# An antibody Fv against a helical face of a PepSY domain

The covered surface of the target, a PepSY domain-containing protein from Pseudomonadota, consists of a helix, the loop that follows it and a neighbouring strand. The helix is charged along its early turns and hydrophobic near its end, while the loop and strand each carry glutamate and arginine.

Target sequence: MKPYQPVASHVRERLEIAALVAERLDLQWADEVSDQAYMARVEPREVVEQDGRVYLLARDAQGAELRIRLDLIRNLPMPVK

Starting Fv: VH: QVQLQESGPGLVKPSETLSLTCTVSGFSVSSYPLHWVRQAPGKGLEWLGVILPSGGTHYNTPFTSRLTISVDTSKNQFSLKLSSVTAADTAVYYCARSGSGVIDHWGQGTLVTVSS VL: EIVLTQSPDFQSVTPKEKVTITCRASQSVEERLHWYQQKPDQSPKLLIKHASTLNSGIPSRFSGSGSGTDFTLTINSLEAEDAATYYCQQIYELPFTFGQGTKLEIK

Predicted starting complex, target first:
């Protein structure tokens, strides 16, 4: 499992709002364990904390369920940086 | 088993602050978006606002200056404060939880009457 | 703000008949439209989520259809226990809104 680094609270809230209002996102992220990376348009469902790590639960265009660790998202849509 | 339960005073005087607490069980208040919804007697449902797991709040437009939603994680509770109340704020108040893009669990509701 | 307009406001219906309730949104909400049932002195109960998905434990006589701006809740073969007020709701964009409600009574 890759080392966990918490994201800033405004980053988490951005994804929480996306899940709350059903905003589709084009995300790129790394696998939690392997050296694989993924890219998909996803529909966020919720942001959850599991075992001290924060995940985005989402679905892809085929309806497959995804569990994405927030700190492994490579292109997080930010309001301002 | 997911449960939400509202509590607080049933009578509030005009110009004072309406204060309610929602006690939850079967989940943590820090894990789901939490909502307040009200219903005036004989009227429809009105969404008041939400607090997100991150602590961010969003309020319905008429309430932005009067409404505060907050969480107490140590008690597994979240609360509503509505300041400067009038008779128009008389309603049944519901706390609720959303998940997977929908409000799926509701408290039983508590009637609050604003009267002199 | 998205306004949801339900029709009819009130309907008196006979058991075993088919009932149709409509909800029209002032702008597209895609499929993010949900239906609730509320019986007197009770909290709302989720019936249909995402326009057409029946919530767990809800009888199959309930169904939902539509997308965009026009949505329908259907009760096939109405039961006496279905006497209630029905609300549509959107959680497509803030602030979230409900329709004004449709009250069904049983003759």
């Amino acid at each position: 499992m890759k080392p966990y680094q918490p994201v800033a609270s405004h980053v988490r809230e951005r994804l929480e709002i996306a899940a709350l209002v059903a905003e589709r996102l084009d995300l790129q992220w790394a696998d939690e364990v392997s050296d694989q990376a993924y890219m998909a348009r996803v529909e966020p469902r919720e942001v959850v904390e599991q075992d001290g790590r924060v995940y985005l639960l989402a679905r892809d265009a085929q309806g497959a369920e995804l569990r994405i660790r927030l700190d492994l998202i490579r292109n997080l849509p930010m309001p301002v940086k | 088993q997911v449960q939400l339960q509202e509590s607080g005073p049933g009578l509030v005087k005009p110009s004072e602050t309406l204060s309610l607490t929602c006690t939850v069980s079967g989940f943590s208040v820090s894990s789901y978006p939490l909502h307040w919804v009200r219903q005036a007697p004989g009227k429809g449902l009105e969404w008041l606002g939400v607090i997100l797991p991150s602590g961010g709040t969003h309020y319905n437009t008429p309430f932005t200056s009067r409404l505060t939603i907050s969480v107490d994680t140590s008690k597994n509770q979240f609360s509503l404060k509505l300041s400067s109340v009038t008779a128009a704020d008389t309603a049944v108040y519901y706390c609720a939880r959303s998940g997977s893009g929908v409000i799926d669990h509701w408290g039983q509701g508590t009637l609050v009457t604003v009267s002199s | 703000e998205i306004v949801l307009t339900q029709s009819p406001d009130f309907q008196s219906v006979t058991p075993k008949e088919k009932v149709t309730i409509t909800c029209r949104a002032s702008q597209s909400v895609e499929e993010r439209l949900h239906w609730y049932q509320q019986k007197p002195d009770q909290s709302p109960k989720l019936l249909i989520k995402h326009a057409s998905t029946l919530n767990s434990g809800i009888p199959s006589r309930f169904s939902g259809s539509g997308s965009g701006t026009d949505f329908t809740l259907t009760i096939n073969s109405l039961e006496a226990e279905d006497a209630a007020t029905y609300y549509c709701q959107q959680i497509y964009e803030l602030p979230f809104t409900f329709g004004q409600g449709t009250k069904l009574e049983i003759k």

Numbering is sequential along each chain. Binder residues are marked VH or VL, and unmarked residues belong to the target. Nothing here is measured experimentally; the structures and binding effects are computational predictions.

At the start, VH Pro33 and VL Phe96 rest against Leu20, CDR-H2 hydrogen-bonds to Glu13 and Glu16, and VL Glu30 pairs with Arg24. Each trial modifies the working design, meaning the best so far, and is compared with it.

## CDR-H3 and VL around the helix end and strand

The first trial changes VH Gly101, which only grazes Ala19 and Arg45, to Ser. Predicted affinity rises, and the substitution is kept. The serine lies against Ala22 and hydrogen-bonds to the backbone of Ala19 and Ala22, probably satisfying polar groups exposed where the helix ends.

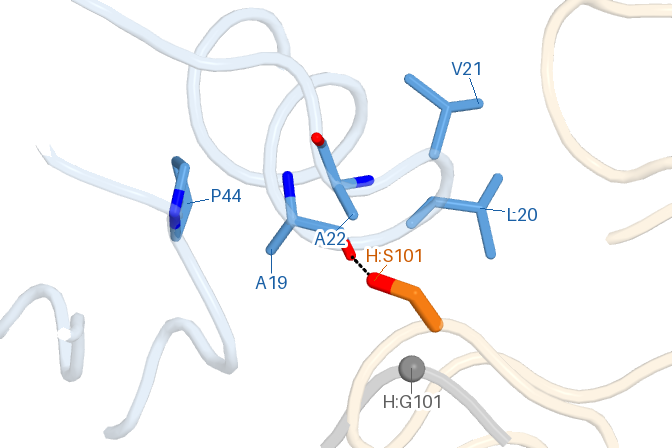
VH Gly101 to Ser near Ala19 and Ala22, with the old residue gray, the new one orange and the target blue. In every panel, a dashed line is a polar contact in that particular model; a bond that most other predictions lack is treated as absent in the text.

Next, VL Arg32 to Val comes with VL Tyr92 to Val. The arginine hydrogen-bonds to the backbone of Val21 and Ala22, close to the like-charged Arg24; the tyrosine brushes Val21. Predicted binding is weaker. VL Val32 makes no lasting contact and VL Val92 remains marginal. The lost hydrogen bonds may matter, but either substitution could be responsible.

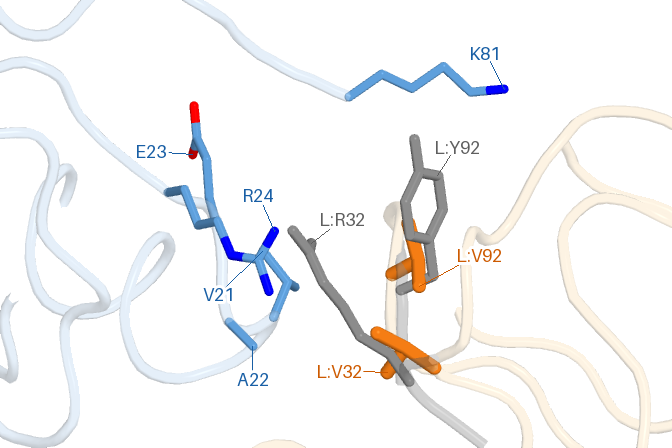
VL Arg32 to Val and VL Tyr92 to Val, with Val21, Ala22 and Arg24.

VH Ser100, now hydrogen-bonded to Arg45, is changed to Asp. Predicted affinity increases sharply, and the aspartate joins the working design. It forms salt bridges with Arg45 and Arg59, so charge complementarity is the likely reason. VL Ile91 also settles against Val21, and VL Leu94 against Leu20.

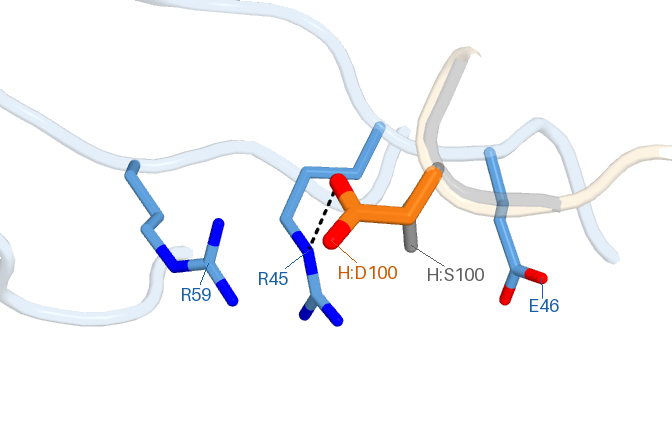
VH Ser100 to Asp, with Arg45, Glu46 and Arg59.

VH Gly99 to Lys replaces a residue that skims Glu46. Predicted binding is essentially unchanged, so glycine stays. The lysine finds no stable partner, despite the nearby acid.

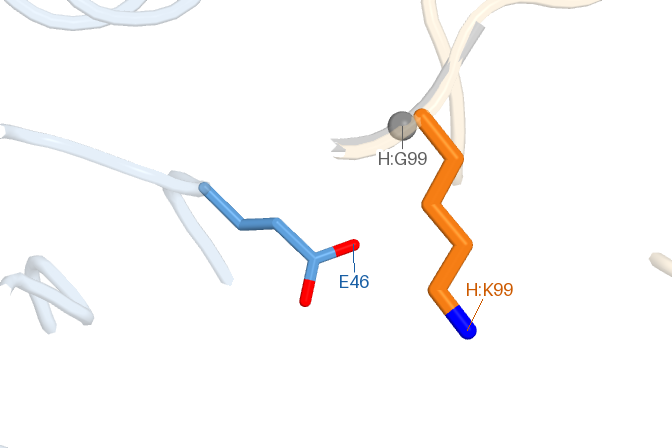
VH Gly99 to Lys, with Glu46.

## The VH loops and Glu13

VH Leu34 to Gly is paired with VH Gly56 to Ala. The leucine has no consistent target contact, and the glycine just reaches Glu13. Predicted affinity falls. The alanine now rests on Glu13, but removing the leucine, usually a core residue in VH, may loosen the support for CDR-H1.

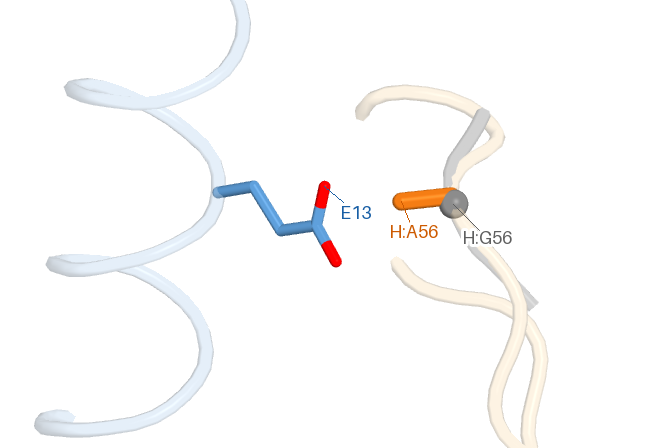
VH Gly56 to Ala, with Glu13.

VH Gly56 to Ala returns alongside VH Gly99 to Lys, at sites lightly touching Glu13 and Glu46 respectively. Predicted affinity holds about level, and neither is kept. The alanine again meets Glu13, while the lysine hardly engages Glu46. This points toward the leucine's removal as the previous trial's problem.

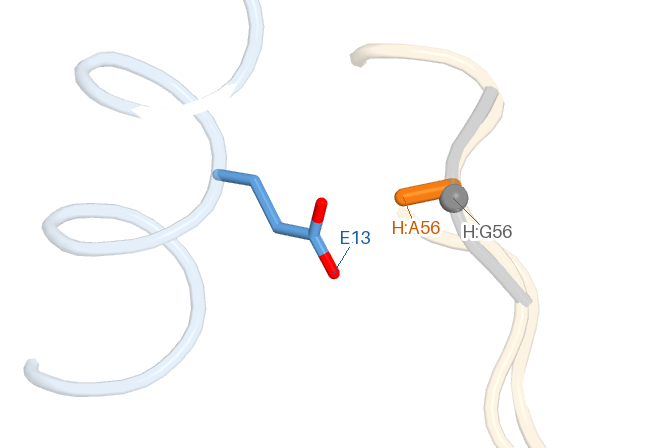
VH Gly56 to Ala beside Glu13.

## The hydrophobic patch and its rim

VL Leu94, which sits against Leu20, becomes Lys. Predicted binding is much weaker. The lysine leaves Leu20 and only brushes Ile17, suggesting that a charge is poorly suited to this nonpolar patch.

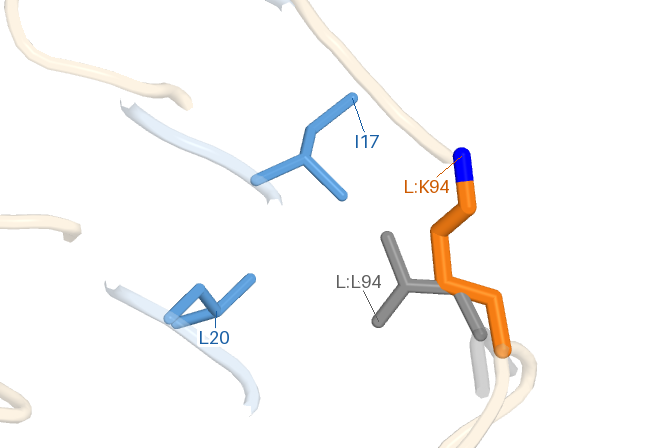
VL Leu94 to Lys, with Ile17 and Leu20.

VL Arg32 to Tyr replaces a side chain that hydrogen-bonds to the Val21 backbone and leans on Ala22. Predicted affinity falls steeply. Tyrosine keeps the Ala22 contact but bonds to Glu43 instead, apparently a poor exchange for the backbone. VH Ser101 and VL Ile91 also lose packing.

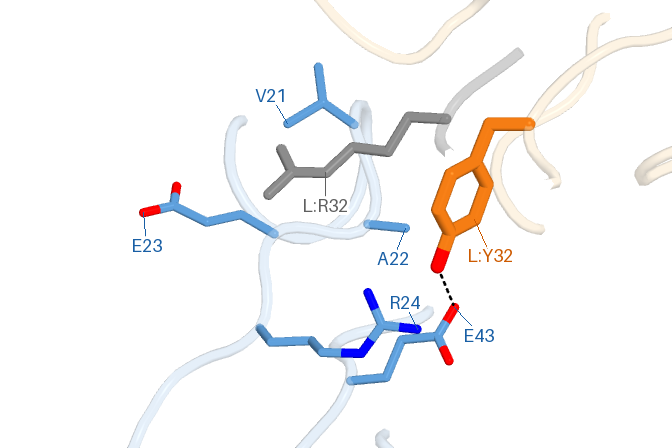
VL Arg32 to Tyr, with Val21, Ala22 and Glu43.

Changing the same VL Arg32 to Ile is predicted to diminish binding. Isoleucine scarcely reaches Val21 and Ala22. Like valine and tyrosine, it lacks the arginine's bond to the backbone, which seems to require a long hydrogen-bond donor.

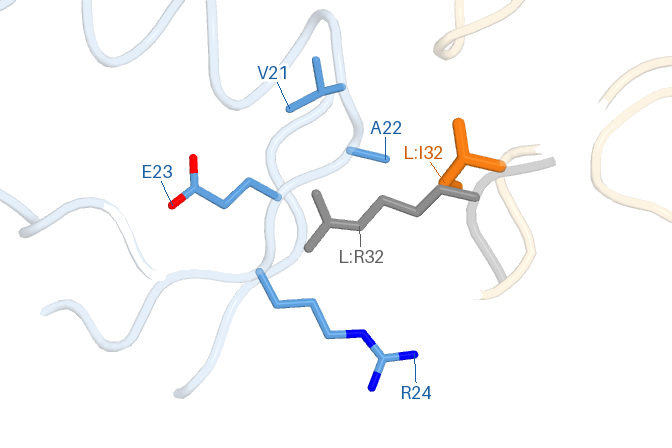
VL Arg32 to Ile, with Val21 and Ala22.

VL Ile91 to Phe alters a contact with Val21. Predicted affinity decreases. The ring lies on Leu20 instead, and VL Leu94 loses its contact there, so the extra bulk probably disturbs how the loop covers the patch.

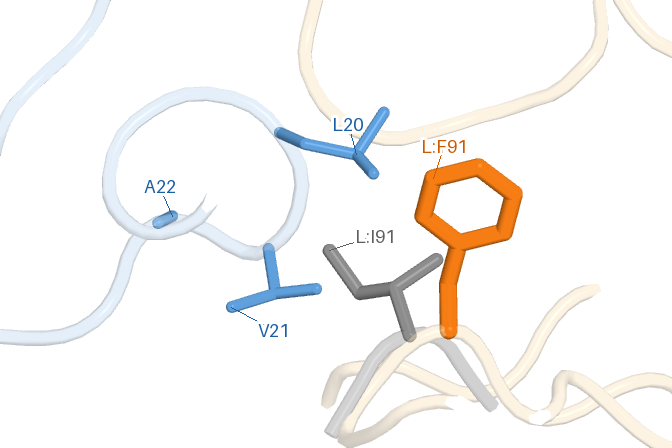
VL Ile91 to Phe, with Leu20 and Val21.

VL Phe96, which spans Leu20 and Val21, is changed to Met. Predicted binding is weaker. Methionine holds neither residue, suggesting that a flexible hydrophobic chain cannot replace the ring's broad face.

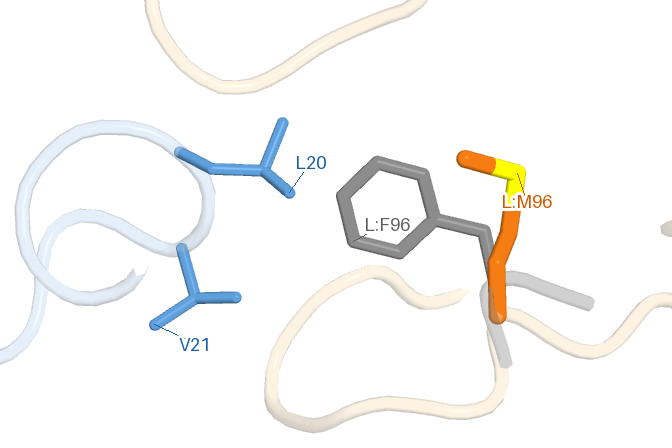
VL Phe96 to Met, with Leu20 and Val21.

VL Tyr92 to Val is now tried alone, at its glancing contact with Val21. Predicted affinity falls. Valine touches just as lightly, so direct contacts do not explain the result, although the neighbouring VL Ile91 loses its packing on Val21.

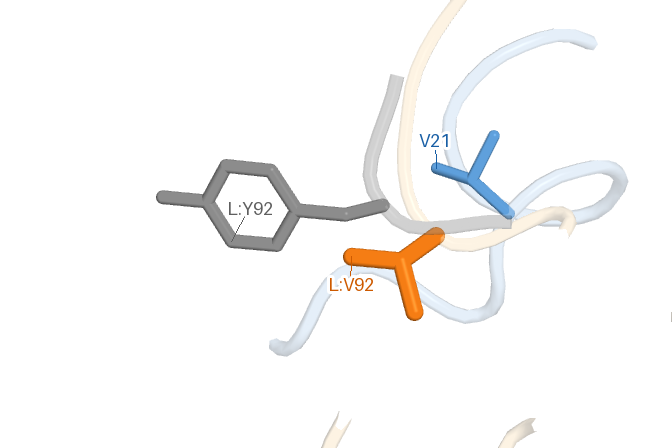
VL Tyr92 to Val, with Val21.

VH His35, at the edge of Leu20, becomes Phe. The substitution is predicted to diminish binding. Phenylalanine makes fuller contact with Leu20, but VH Ser101 no longer rests on Ala22; the larger ring may disturb CDR-H3.

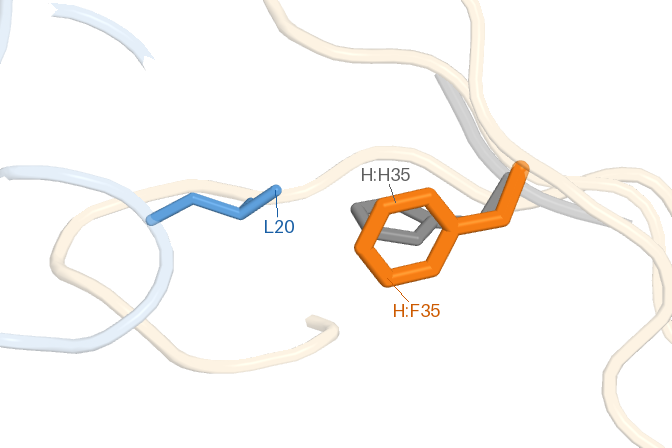
VH His35 to Phe, with Leu20.

## CDR-H3 and CDR-L3 around Ala19 and Leu20

VH Ser101 to Trp replaces the small residue that bonds to the Ala19 backbone and touches Ala22. Predicted affinity decreases greatly. Tryptophan keeps those contacts and adds Glu43, Pro44 and Arg45, but VL Arg32 and VL Ile91 lose their holds on Val21. Its bulk likely comes at the expense of the VL fit.

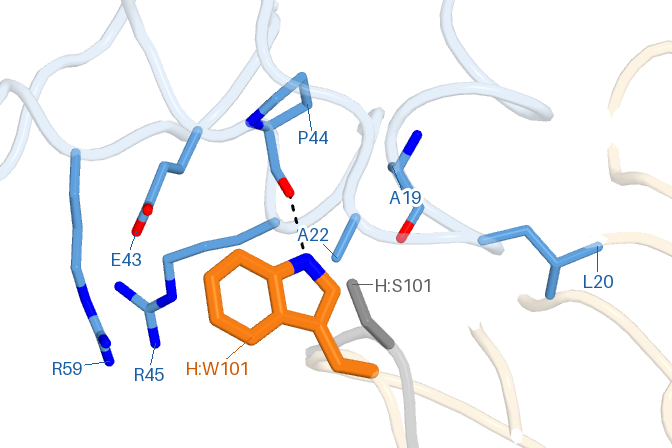
VH Ser101 to Trp, with Ala19, Ala22, Glu43, Pro44 and Arg45.

VH Asp100 to Gly is combined with VL Phe96 to Tyr. The aspartate pairs with Arg45 and Arg59, and the phenylalanine covers Leu20 and Val21. Together they are predicted to boost binding, and both enter the working design.

The salt bridges disappear, but the tyrosine lies on Leu20 and hydrogen-bonds to its backbone. VH Leu52 and VH Ser101 also close onto Leu20, and VL His50 meets Arg45. The added hydroxyl and a more flexible CDR-H3 may permit a closer fit, though neither substitution is tested alone.

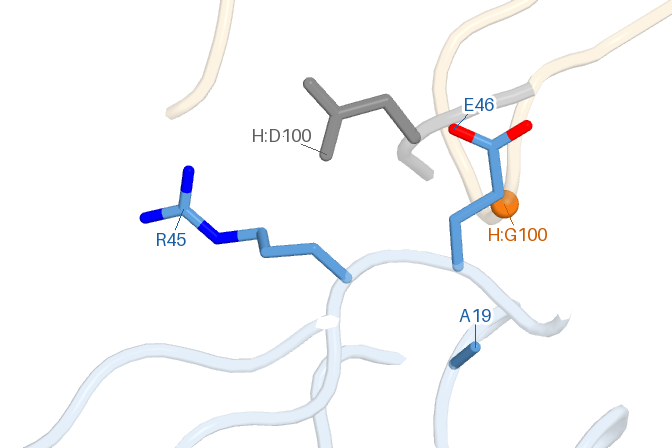
VH Asp100 to Gly, with the old binder laid onto the new pose beside Ala19, Arg45 and Glu46.

VL Ile91, still against Val21, is changed to Met. Predicted binding is far weaker. Methionine only grazes Leu20 and the pose shifts, with VH Pro33 losing Leu20 and VH His58 losing its bond to Glu13. The compact, branched isoleucine may help position the whole Fv.

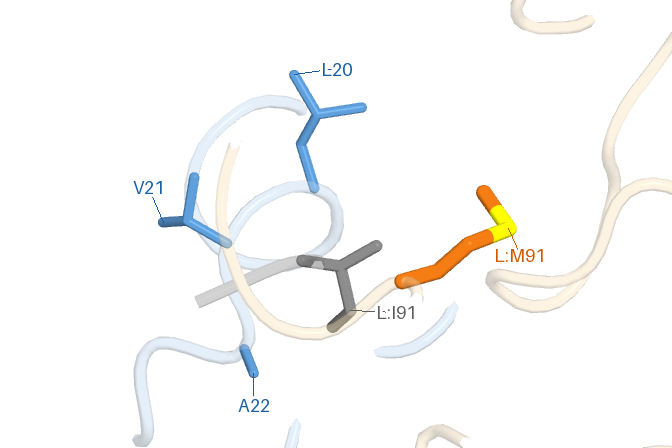
VL Ile91 to Met, with Leu20, Val21 and Ala22.

VL Tyr96 to Leu replaces the ring and hydroxyl that engage Leu20. Predicted affinity falls sharply. Leucine makes no persistent contact, and VH Leu52 and VH Ser101 stop packing against Leu20. As with methionine here, an aliphatic side chain seems unable to do the ring's job.

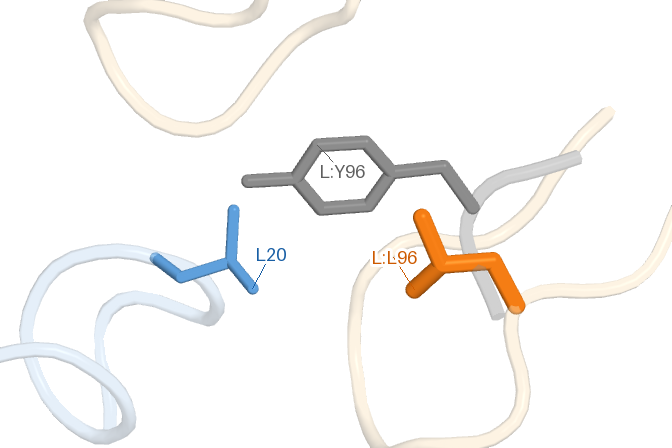
VL Tyr96 to Leu, with Leu20.

## CDR-H2 and CDR-L1 on the flanks

VH Pro53 to Tyr accompanies VL Arg32 to Tyr. The proline rests on Glu16, and the arginine bonds to the backbone of Val21 and Ala22. Predicted binding is much weaker. VH Tyr53 reaches Arg12 and bonds to Glu16 through its backbone, while VL Tyr32 again turns to Glu43. The VL substitution's earlier result makes it a likely contributor; the effect of VH Tyr53 remains unresolved.

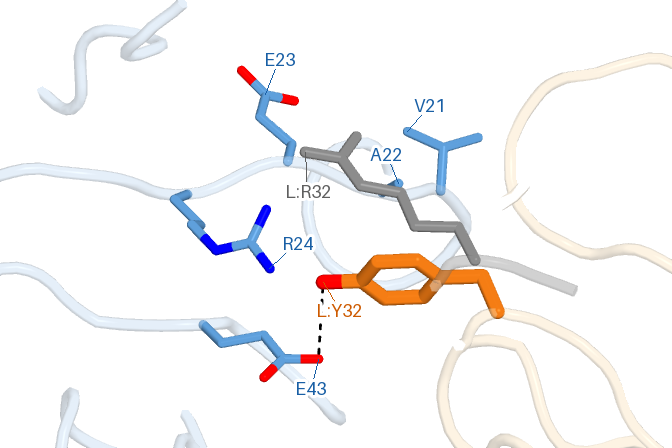
VL Arg32 to Tyr, with Val21, Ala22, Arg24 and Glu43.

## The whole interface

The best design carries VH Ser100 to Gly (by way of Asp), VH Gly101 to Ser and VL Phe96 to Tyr. Its predicted binding is far stronger than at the start, and its interface is modelled with confidence.

Final Fv: VH: QVQLQESGPGLVKPSETLSLTCTVSGFSVSSYPLHWVRQAPGKGLEWLGVILPSGGTHYNTPFTSRLTISVDTSKNQFSLKLSSVTAADTAVYYCARSGGSVIDHWGQGTLVTVSS VL: EIVLTQSPDFQSVTPKEKVTITCRASQSVEERLHWYQQKPDQSPKLLIKHASTLNSGIPSRFSGSGSGTDFTLTINSLEAEDAATYYCQQIYELPYTFGQGTKLEIK

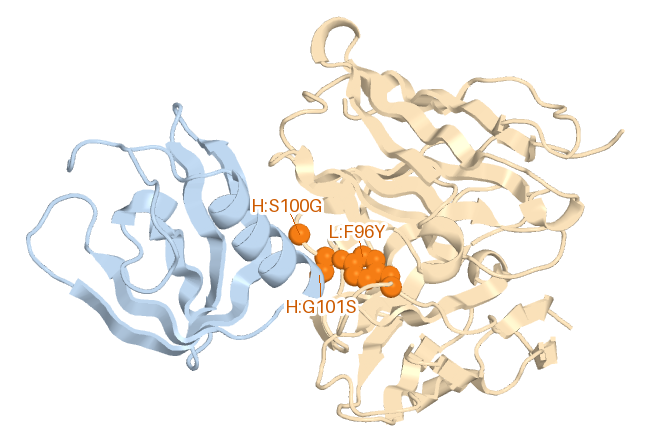
The final complex, with the target pale blue, the binder pale orange and side chains that differ from the start as orange spheres.

The predictions favor a close fit around Leu20 and Val21: branched VL Ile91, nonpolar VL Leu94 and an aromatic ring at VL position 96. They also favor hydrogen bonds to the backbone from Ala19 to Ala22, supplied by small VH Ser101, long VL Arg32 and VL Tyr96. At VH position 100, Asp is favored over Ser alongside VL Phe96, but Gly together with VL Tyr96 does better still. On the flanks, VH Ser54 and VH His58 bond to the helix glutamates, and VL Glu30 and VL Glu31 pair with Arg24, although no trial varies them.

The predictions argue against lysine on the hydrophobic patch, larger rings at VH positions 35 and 101 or VL position 91, and replacing VL Arg32 or trimming VL Tyr92. They repeatedly favor preserving the neighbours' fit over adding contacts at a single position.